User: What chemical problem does this site on LptC, a lipopolysaccharide export protein from Gammaproteobacteria, pose for a nanobody?

Target: MRKLFTLLIIILTGTAAYLWFEPADNNNALQTDQELLPDYVAQNVTRRIFNSDGYLVDSISAKRLEHFELLGFTQFEKPVYTLYNEQHQPIWQGSSQYAVWFPQDKIILEQQVKIDSLQHDELIEHIETESLEMLFPDNRLQNNQPVLISGKGFYIKGSGIKADLTTKTFQLVQHEQTVYDNED

Starting nanobody: QVQLQESGGGLVQAGGSLRLSCAASGQTSRLRVMGWFRQAPGKEREFVALIILPVSRPYYADSVQGRFTISRDNAETTVYLQMNSLKPEDTAVYYCAALLRLYGVRAESFEYWGQGTQVTVSS

A model of the two together, with the target as the first chain:
Amino acid sequence: MRKLFTLLIIILTGTAAYLWFEPADNNNALQTDQELLPDYVAQNVTRRIFNSDGYLVDSISAKRLEHFELLGFTQFEKPVYTLYNEQHQPIWQGSSQYAVWFPQDKIILEQQVKIDSLQHDELIEHIETESLEMLFPDNRLQNNQPVLISGKGFYIKGSGIKADLTTKTFQLVQHEQTVYDNED
Amino acid sequence: QVQLQESGGGLVQAGGSLRLSCAASGQTSRLRVMGWFRQAPGKEREFVALIILPVSRPYYADSVQGRFTISRDNAETTVYLQMNSLKPEDTAVYYCAALLRLYGVRAESFEYWGQGTQVTVSS
């Protein structure tokens, strides 16, 4: 739970990387359609984040980043975020086809959203859904889409997840099924 | 799948007002952007206004800024275009369009389109 917090917070801080790339002109594009074009584009973005002791704590990659200054958001194609523990082992990975970041408001992950544990001792190993929002002011995760939560010998299906990252609680809005493997 | 239904077009004198509506139906919970485009005879289709649904943030083409207002009704997934101070050059077929993701918000990226509604502004 705390590590999932760190995962989502670090995704939010990854936007500084786009400021280091000058992939597009700083100009305003052509008339009429100017608001609908990105200010700049970066491709094959990878950023590694180190703590003050020099250890890798996060890595963020995306196939493509587009920033829309006038529309007020940044979007990512095929973002992949990896969180590392203090022993430099990858522990969580989040991915999707797209992410859209609205500064100081929310980030929305869209299409083939997967949050995977990379450690063998976690009860929950995989969370899969089609869309997921993180609301920064409220420190919450939510969606209203089908959700599959799975781990060793079980899965849970439902619709809608709500998680409060401050209280470290979550619920499925509509639980549909829980299945256990018989591994006696 | 999403279906879009426009209404509210018509004939109005210059200086007048019209309100267009676009009702979305089907799998509307995934809608991210709805907007309006227009095409005058002999001209290319041009952007008019859009609203980014997750944050209810409107944007307007320079040609309509200050005269047109886009808004939404969350309960019905309906978007409105209030057109005030209409000019003869606003005469066009107005199309509602929708996008299920925020990727590449431009005219060629919109996935769903309505059939269009005629707006005619007489002098």

Advisor: Its strands mix aromatic and aliphatic side chains with charged ones, so a binder must cover greasy surface without stranding charges away from water. Nothing here has been made or assayed: all structures and outcomes are computed. Numbering is sequential along each chain, with no antibody scheme, and mutations always belong to the binder.

User: What do R101V and V105L do in CDR3?

Advisor: This candidate outperforms the start in silico, and both mutations stay. Arg101 only grazes target Glu110 and Gln111, whereas valine packs on target Tyr98, plausibly a better use of the position. Residue 105 makes only glancing contacts before and after.

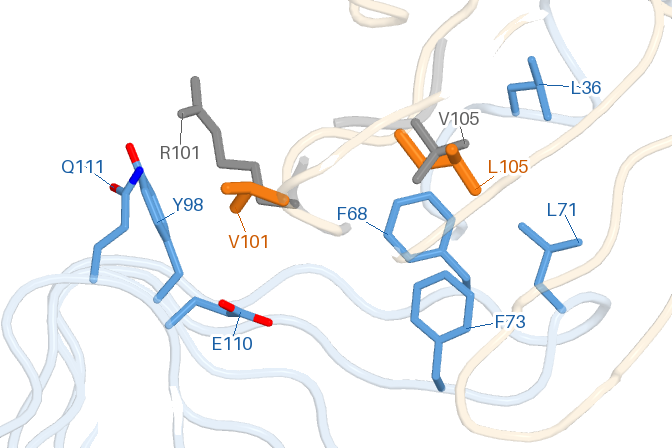
R101V and V105L near target Tyr98, Phe68 and Glu110, with old side chains gray, new ones orange and target residues blue. Throughout, dashed lines are the polar contacts of just the one model drawn; only those that persist from model to model count as bonds in the text.

User: And L102G, Y103F and G104S, in the same loop?

Advisor: They come out far behind in the prediction. Leu102 had rested on target Val100, with Tyr103 and Gly104 at the fringe. The candidate has no reliable pose, so contacts cannot identify the cause.

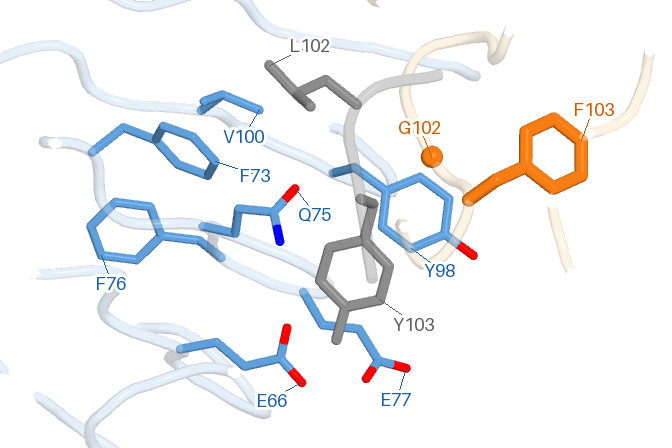
Y103F and L102G overlaid on the earlier pose, near target Gln75, Tyr98 and Val100.

User: What if L102G is paired with R32L in CDR1?

Advisor: That pair comes out ahead in the prediction, and both carry forward. Arg32 gives up a salt bridge to target Glu110, but leucine packs on target Phe73, Gln75 and Val100. Gly102 leaves Val100 and hydrogen-bonds through its backbone to Gln75, while binder Arg106 gains a salt bridge to target Glu77. Leu32 may be taking over the hydrophobic job of Leu102.

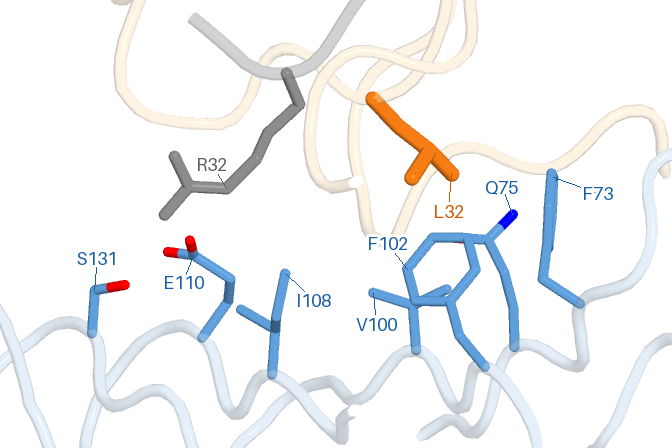
R32L among target Phe73, Gln75, Val100 and Glu110.

User: How about reverting two positions with G102L and L105V?

Advisor: The reversion underperforms the best design so far in silico. Residue 102 keeps its backbone bond to target Gln75, so that bond does not require glycine. Leu105 now packs on target Leu36, whereas the shorter valine just brushes target Arg64. Binder Arg106 also loses its bridge to Glu77.

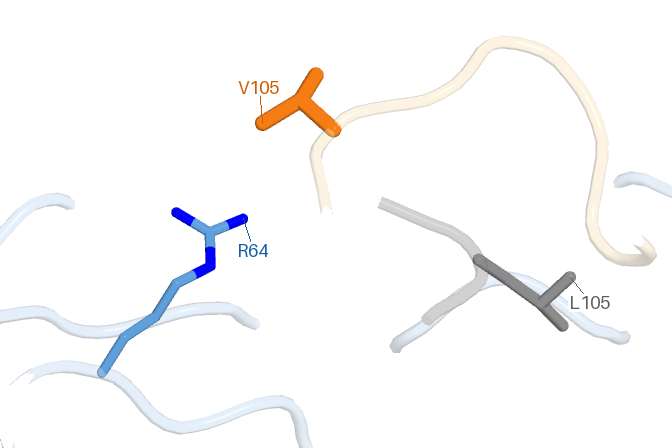
L105V near target Arg64, with the old binder overlaid on the new pose.

User: What about R30K in CDR1 and L50R in CDR2?

Advisor: In the prediction, they come out behind. Lys30 adds a hydrogen bond to target Gln111, and Arg50 trades packing on target Leu36 for a salt bridge to target Glu35. However, the pose shifts, and binder Val33 leaves target Phe73. The new polar contacts apparently fail to repay the disruption.

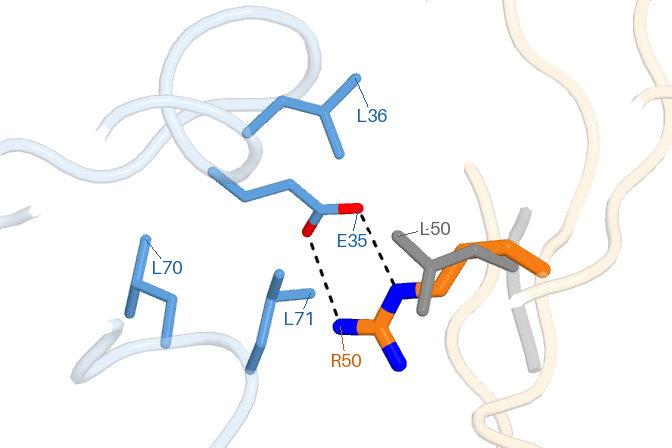
L50R beside target Glu35, Leu36 and Leu71.

User: How do Q27H, I52D and R106N fare?

Advisor: They underperform in silico. Residue 27 has no lasting contact either way. Replacing Ile52 in CDR2 with aspartate loses target Leu71 and sets a charge against target Phe73 and Phe102, probably at a desolvation cost. Asn106 forfeits arginine's salt bridges to target Glu66 and Glu77. Either change could be responsible.

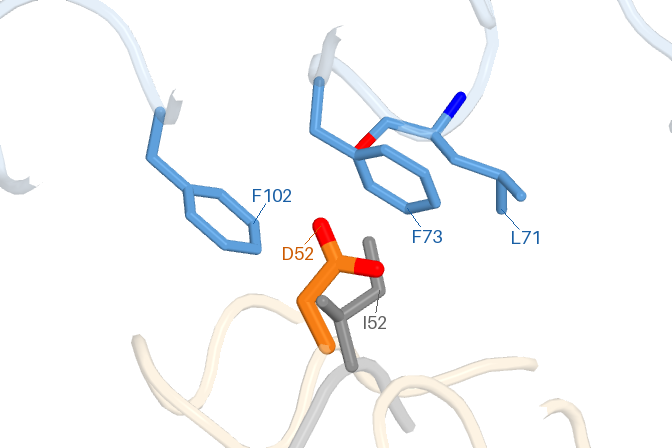
I52D facing target Leu71, Phe73 and Phe102.

User: What happens with L50F and S109L?

Advisor: The candidate comes out behind in the prediction. Phe50 adds target Leu30 to its existing partners, and Leu109 in CDR3 exchanges target Asp33 for Leu36, Phe68 and Leu71. Binder Arg106 loses its Glu77 bridge, but the contacts otherwise look richer and do not clearly explain the result.

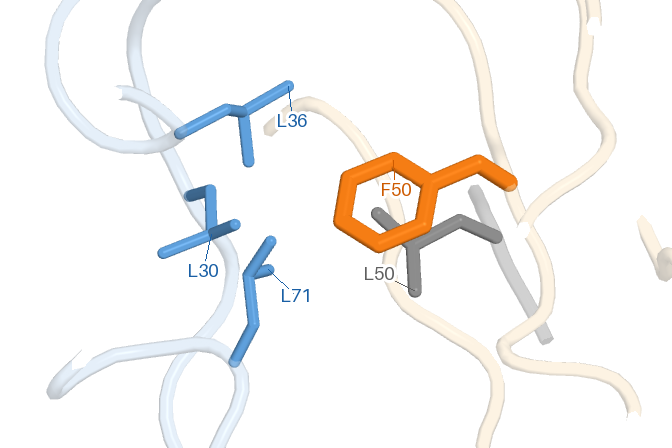
L50F with target Leu30, Leu36 and Leu71.

User: And L50Y, L105F and R106L?

Advisor: These underperform in silico by a wide margin. Tyr50 loses the packing on target Leu36 and Leu71, and Phe105 moves from Leu36 to the charged target residues Arg64 and Glu66. Leu106 holds no steady contact where arginine made salt bridges. The losses probably add up.

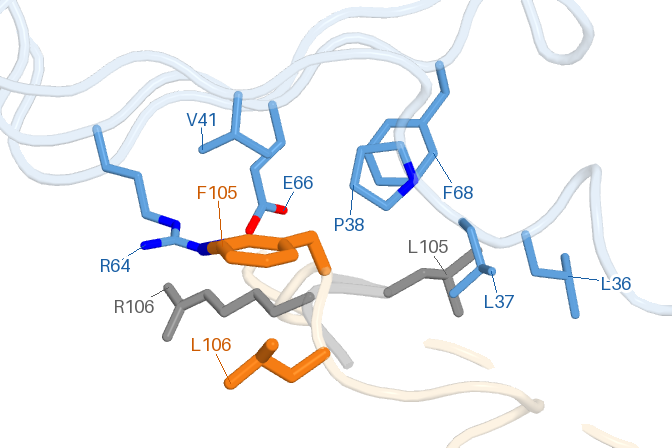
L105F and R106L near target Leu36, Arg64 and Glu66.

User: What about shrinking side chains with P54G, L105A and F110V?

Advisor: The prediction puts them far behind, with no dependable pose. Pro54 in CDR2 had packed on target Phe102 and Ile108, its backbone bonded to target Lys106. Binder Leu105 and Phe110 both touched target Leu36. Lost hydrophobic surface and a floppier CDR2 are plausible causes.

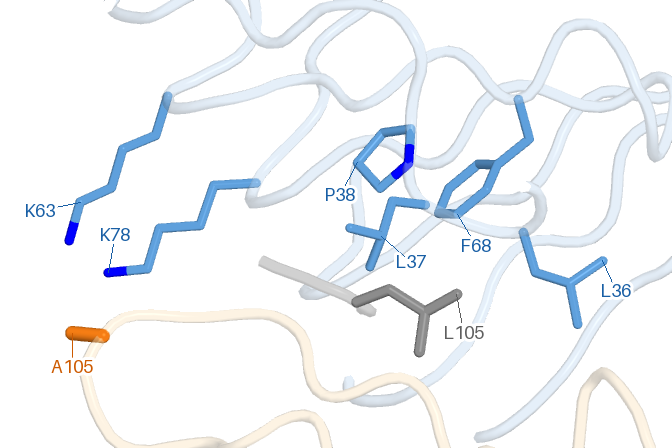
L105A overlaid on the earlier pose, near target Leu36 and Phe68.

User: How do Y59W, V101T and G104A compare?

Advisor: In silico, they underperform. Tyr59 in CDR2 hydrogen-bonds to the backbone of target Leu70 and Leu71. Tryptophan packs on target Leu30 and Leu70 but loses those bonds, presumably for want of the hydroxyl. Thr101 keeps target Val100 but loses Glu110, and residue 104 stays peripheral.

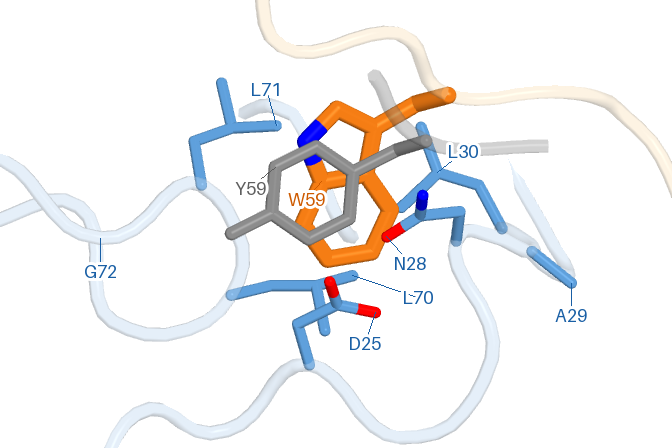
Y59W by target Leu30, Leu70 and Leu71.

User: What do R57K and G104R change?

Advisor: They come out about level in the prediction and are not kept. Lys57 in CDR2 loses arginine's hydrogen bond to the backbone of target Leu71. Arg104 gains a salt bridge to target Glu77 but sits near the like charge of target Arg64. Gains and losses may cancel.

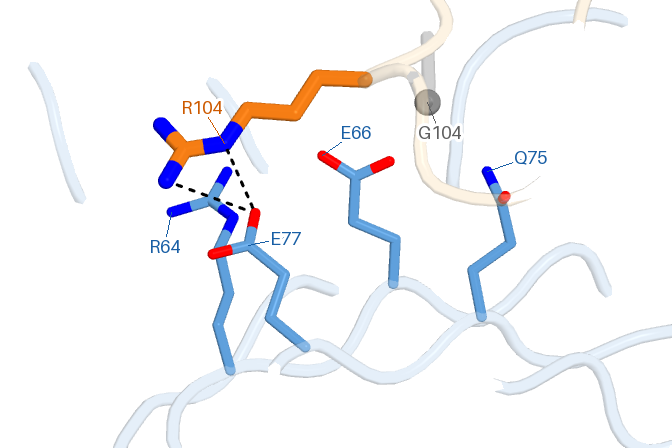
G104R among target Arg64, Glu66 and Glu77.

User: And L32T with L105R?

Advisor: This pair underperforms in silico. Thr32 keeps target Phe73 and hydrogen-bonds to Gln75, but loses Val100. Residue 105 exchanges packing on target Leu36 for a positive charge near target Arg64, which is likely repulsive. Binder Gly102 also loses its backbone bond.

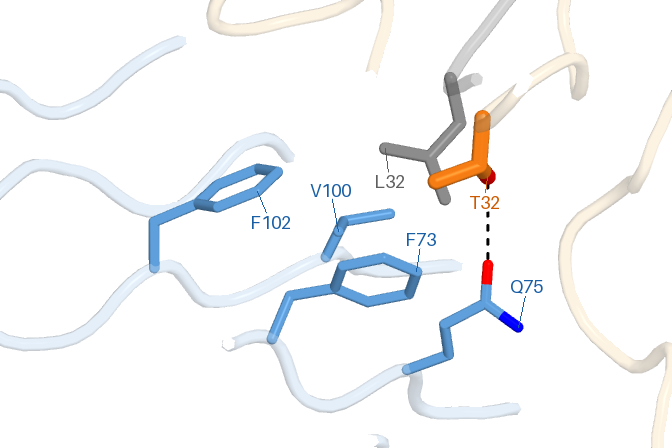
L32T with target Phe73, Gln75 and Val100.

User: What about S29Y and V33I in CDR1, with R57K?

Advisor: The three come out ahead in the prediction and are all kept. Ser29 hardly reaches the target, whereas tyrosine packs on target Glu130, Ser131 and Gln145, a polar patch that plausibly suits a hydroxyl-bearing ring. Ile33 retains target Phe73, and Lys57 again makes no steady contact. Binder Tyr103 now packs on target Phe68 and Phe73 and bonds to the backbone of Leu36, though binder Leu50 leaves Leu36. No mutation can take sole credit.

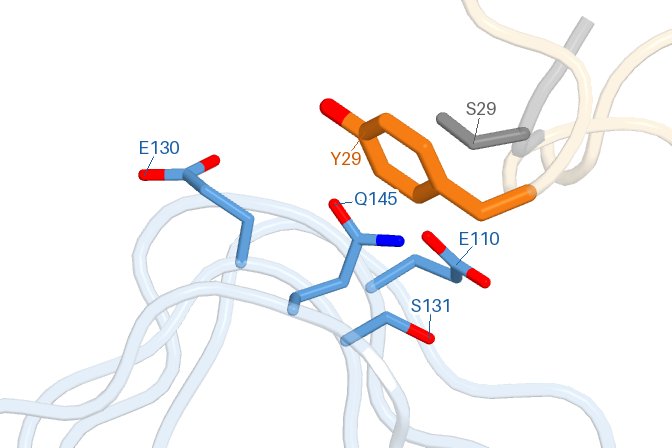
S29Y near target Glu130, Ser131 and Gln145.

User: How do V55A, V101S and L105R do?

Advisor: They underperform the best design so far in silico. Ala55 in CDR2 still touches target Phe102, but Ser101 trades packing on target Tyr98, Val100 and Glu110 for a hydrogen bond to Glu110. Leu105 by now lies against target Arg64, Glu66, Glu77 and Tyr98. Arginine loses all that and again approaches Arg64's positive charge.

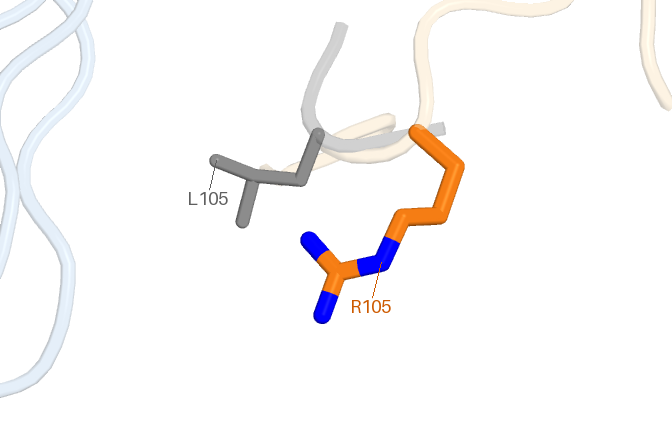
L105R, with the old binder overlaid on the new pose and no target residue close enough to draw.

User: What about Y29I, I52L and Y103V?

Advisor: That candidate comes out behind in the prediction. Ile29 keeps only target Gln145, and Leu52 swaps target Phe102 for Leu71. Val103 loses tyrosine's aromatic packing and its bond to the backbone of target Leu36. Both aliphatic replacements for tyrosine seem too short for their partners.

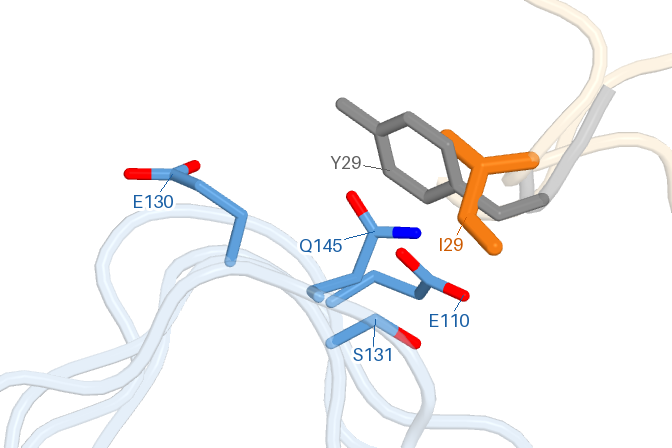
Y29I near target Glu130, Ser131 and Gln145.

User: And Y29F with I33Y?

Advisor: They underperform in silico. Phe29 keeps target Ser131 and Gln145 but loses Glu130, suggesting that the hydroxyl extends the ring's reach. Tyr33 leaves target Phe73, perhaps being too bulky, and binder Tyr103 loses its contacts with target Leu36 and Phe68.

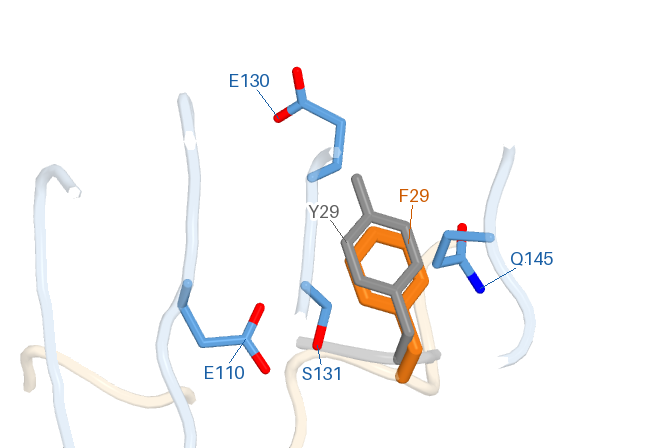
Y29F beside target Glu130, Ser131 and Gln145.

User: Which design is best overall?

Advisor: The one carrying S29Y, R32L, V33I, R57K, R101V, L102G and V105L. It far outperforms the start in silico, with a confidently predicted interface.

Final nanobody: QVQLQESGGGLVQAGGSLRLSCAASGQTYRLLIMGWFRQAPGKEREFVALIILPVSKPYYADSVQGRFTISRDNAETTVYLQMNSLKPEDTAVYYCAALLVGYGLRAESFEYWGQGTQVTVSS

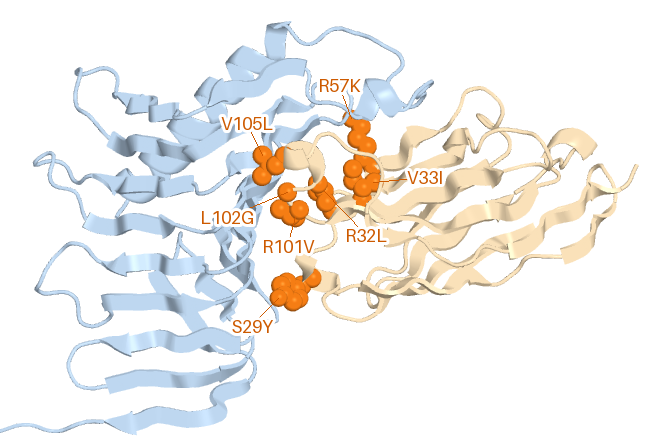
The final complex, with the target pale blue, the binder pale orange and side chains that differ from the start as orange spheres.

User: What does this target want from a binder?

Advisor: The predictions favor a hydrophobic center, with binder Leu32, Ile33, Ile52, Pro54, Val55 and Val101 covering target Phe73, Tyr98, Val100, Phe102 and Ile108. Around it, they favor tyrosines: binder Tyr29 on the polar patch around target Ser131, and binder Tyr59 and Tyr103 combining packing with hydrogen bonds to the target backbone. In CDR3, they favor glycine at 102 alongside Leu32, and leucine at 105.

They disfavor polar or charged replacements at binder positions 32, 52 and 101, arginine at 105 near target Arg64, larger residues at 50, tyrosine at 33, and stripping Arg106 of its charge. Since the mutations come in groups, each of these preferences is an inference.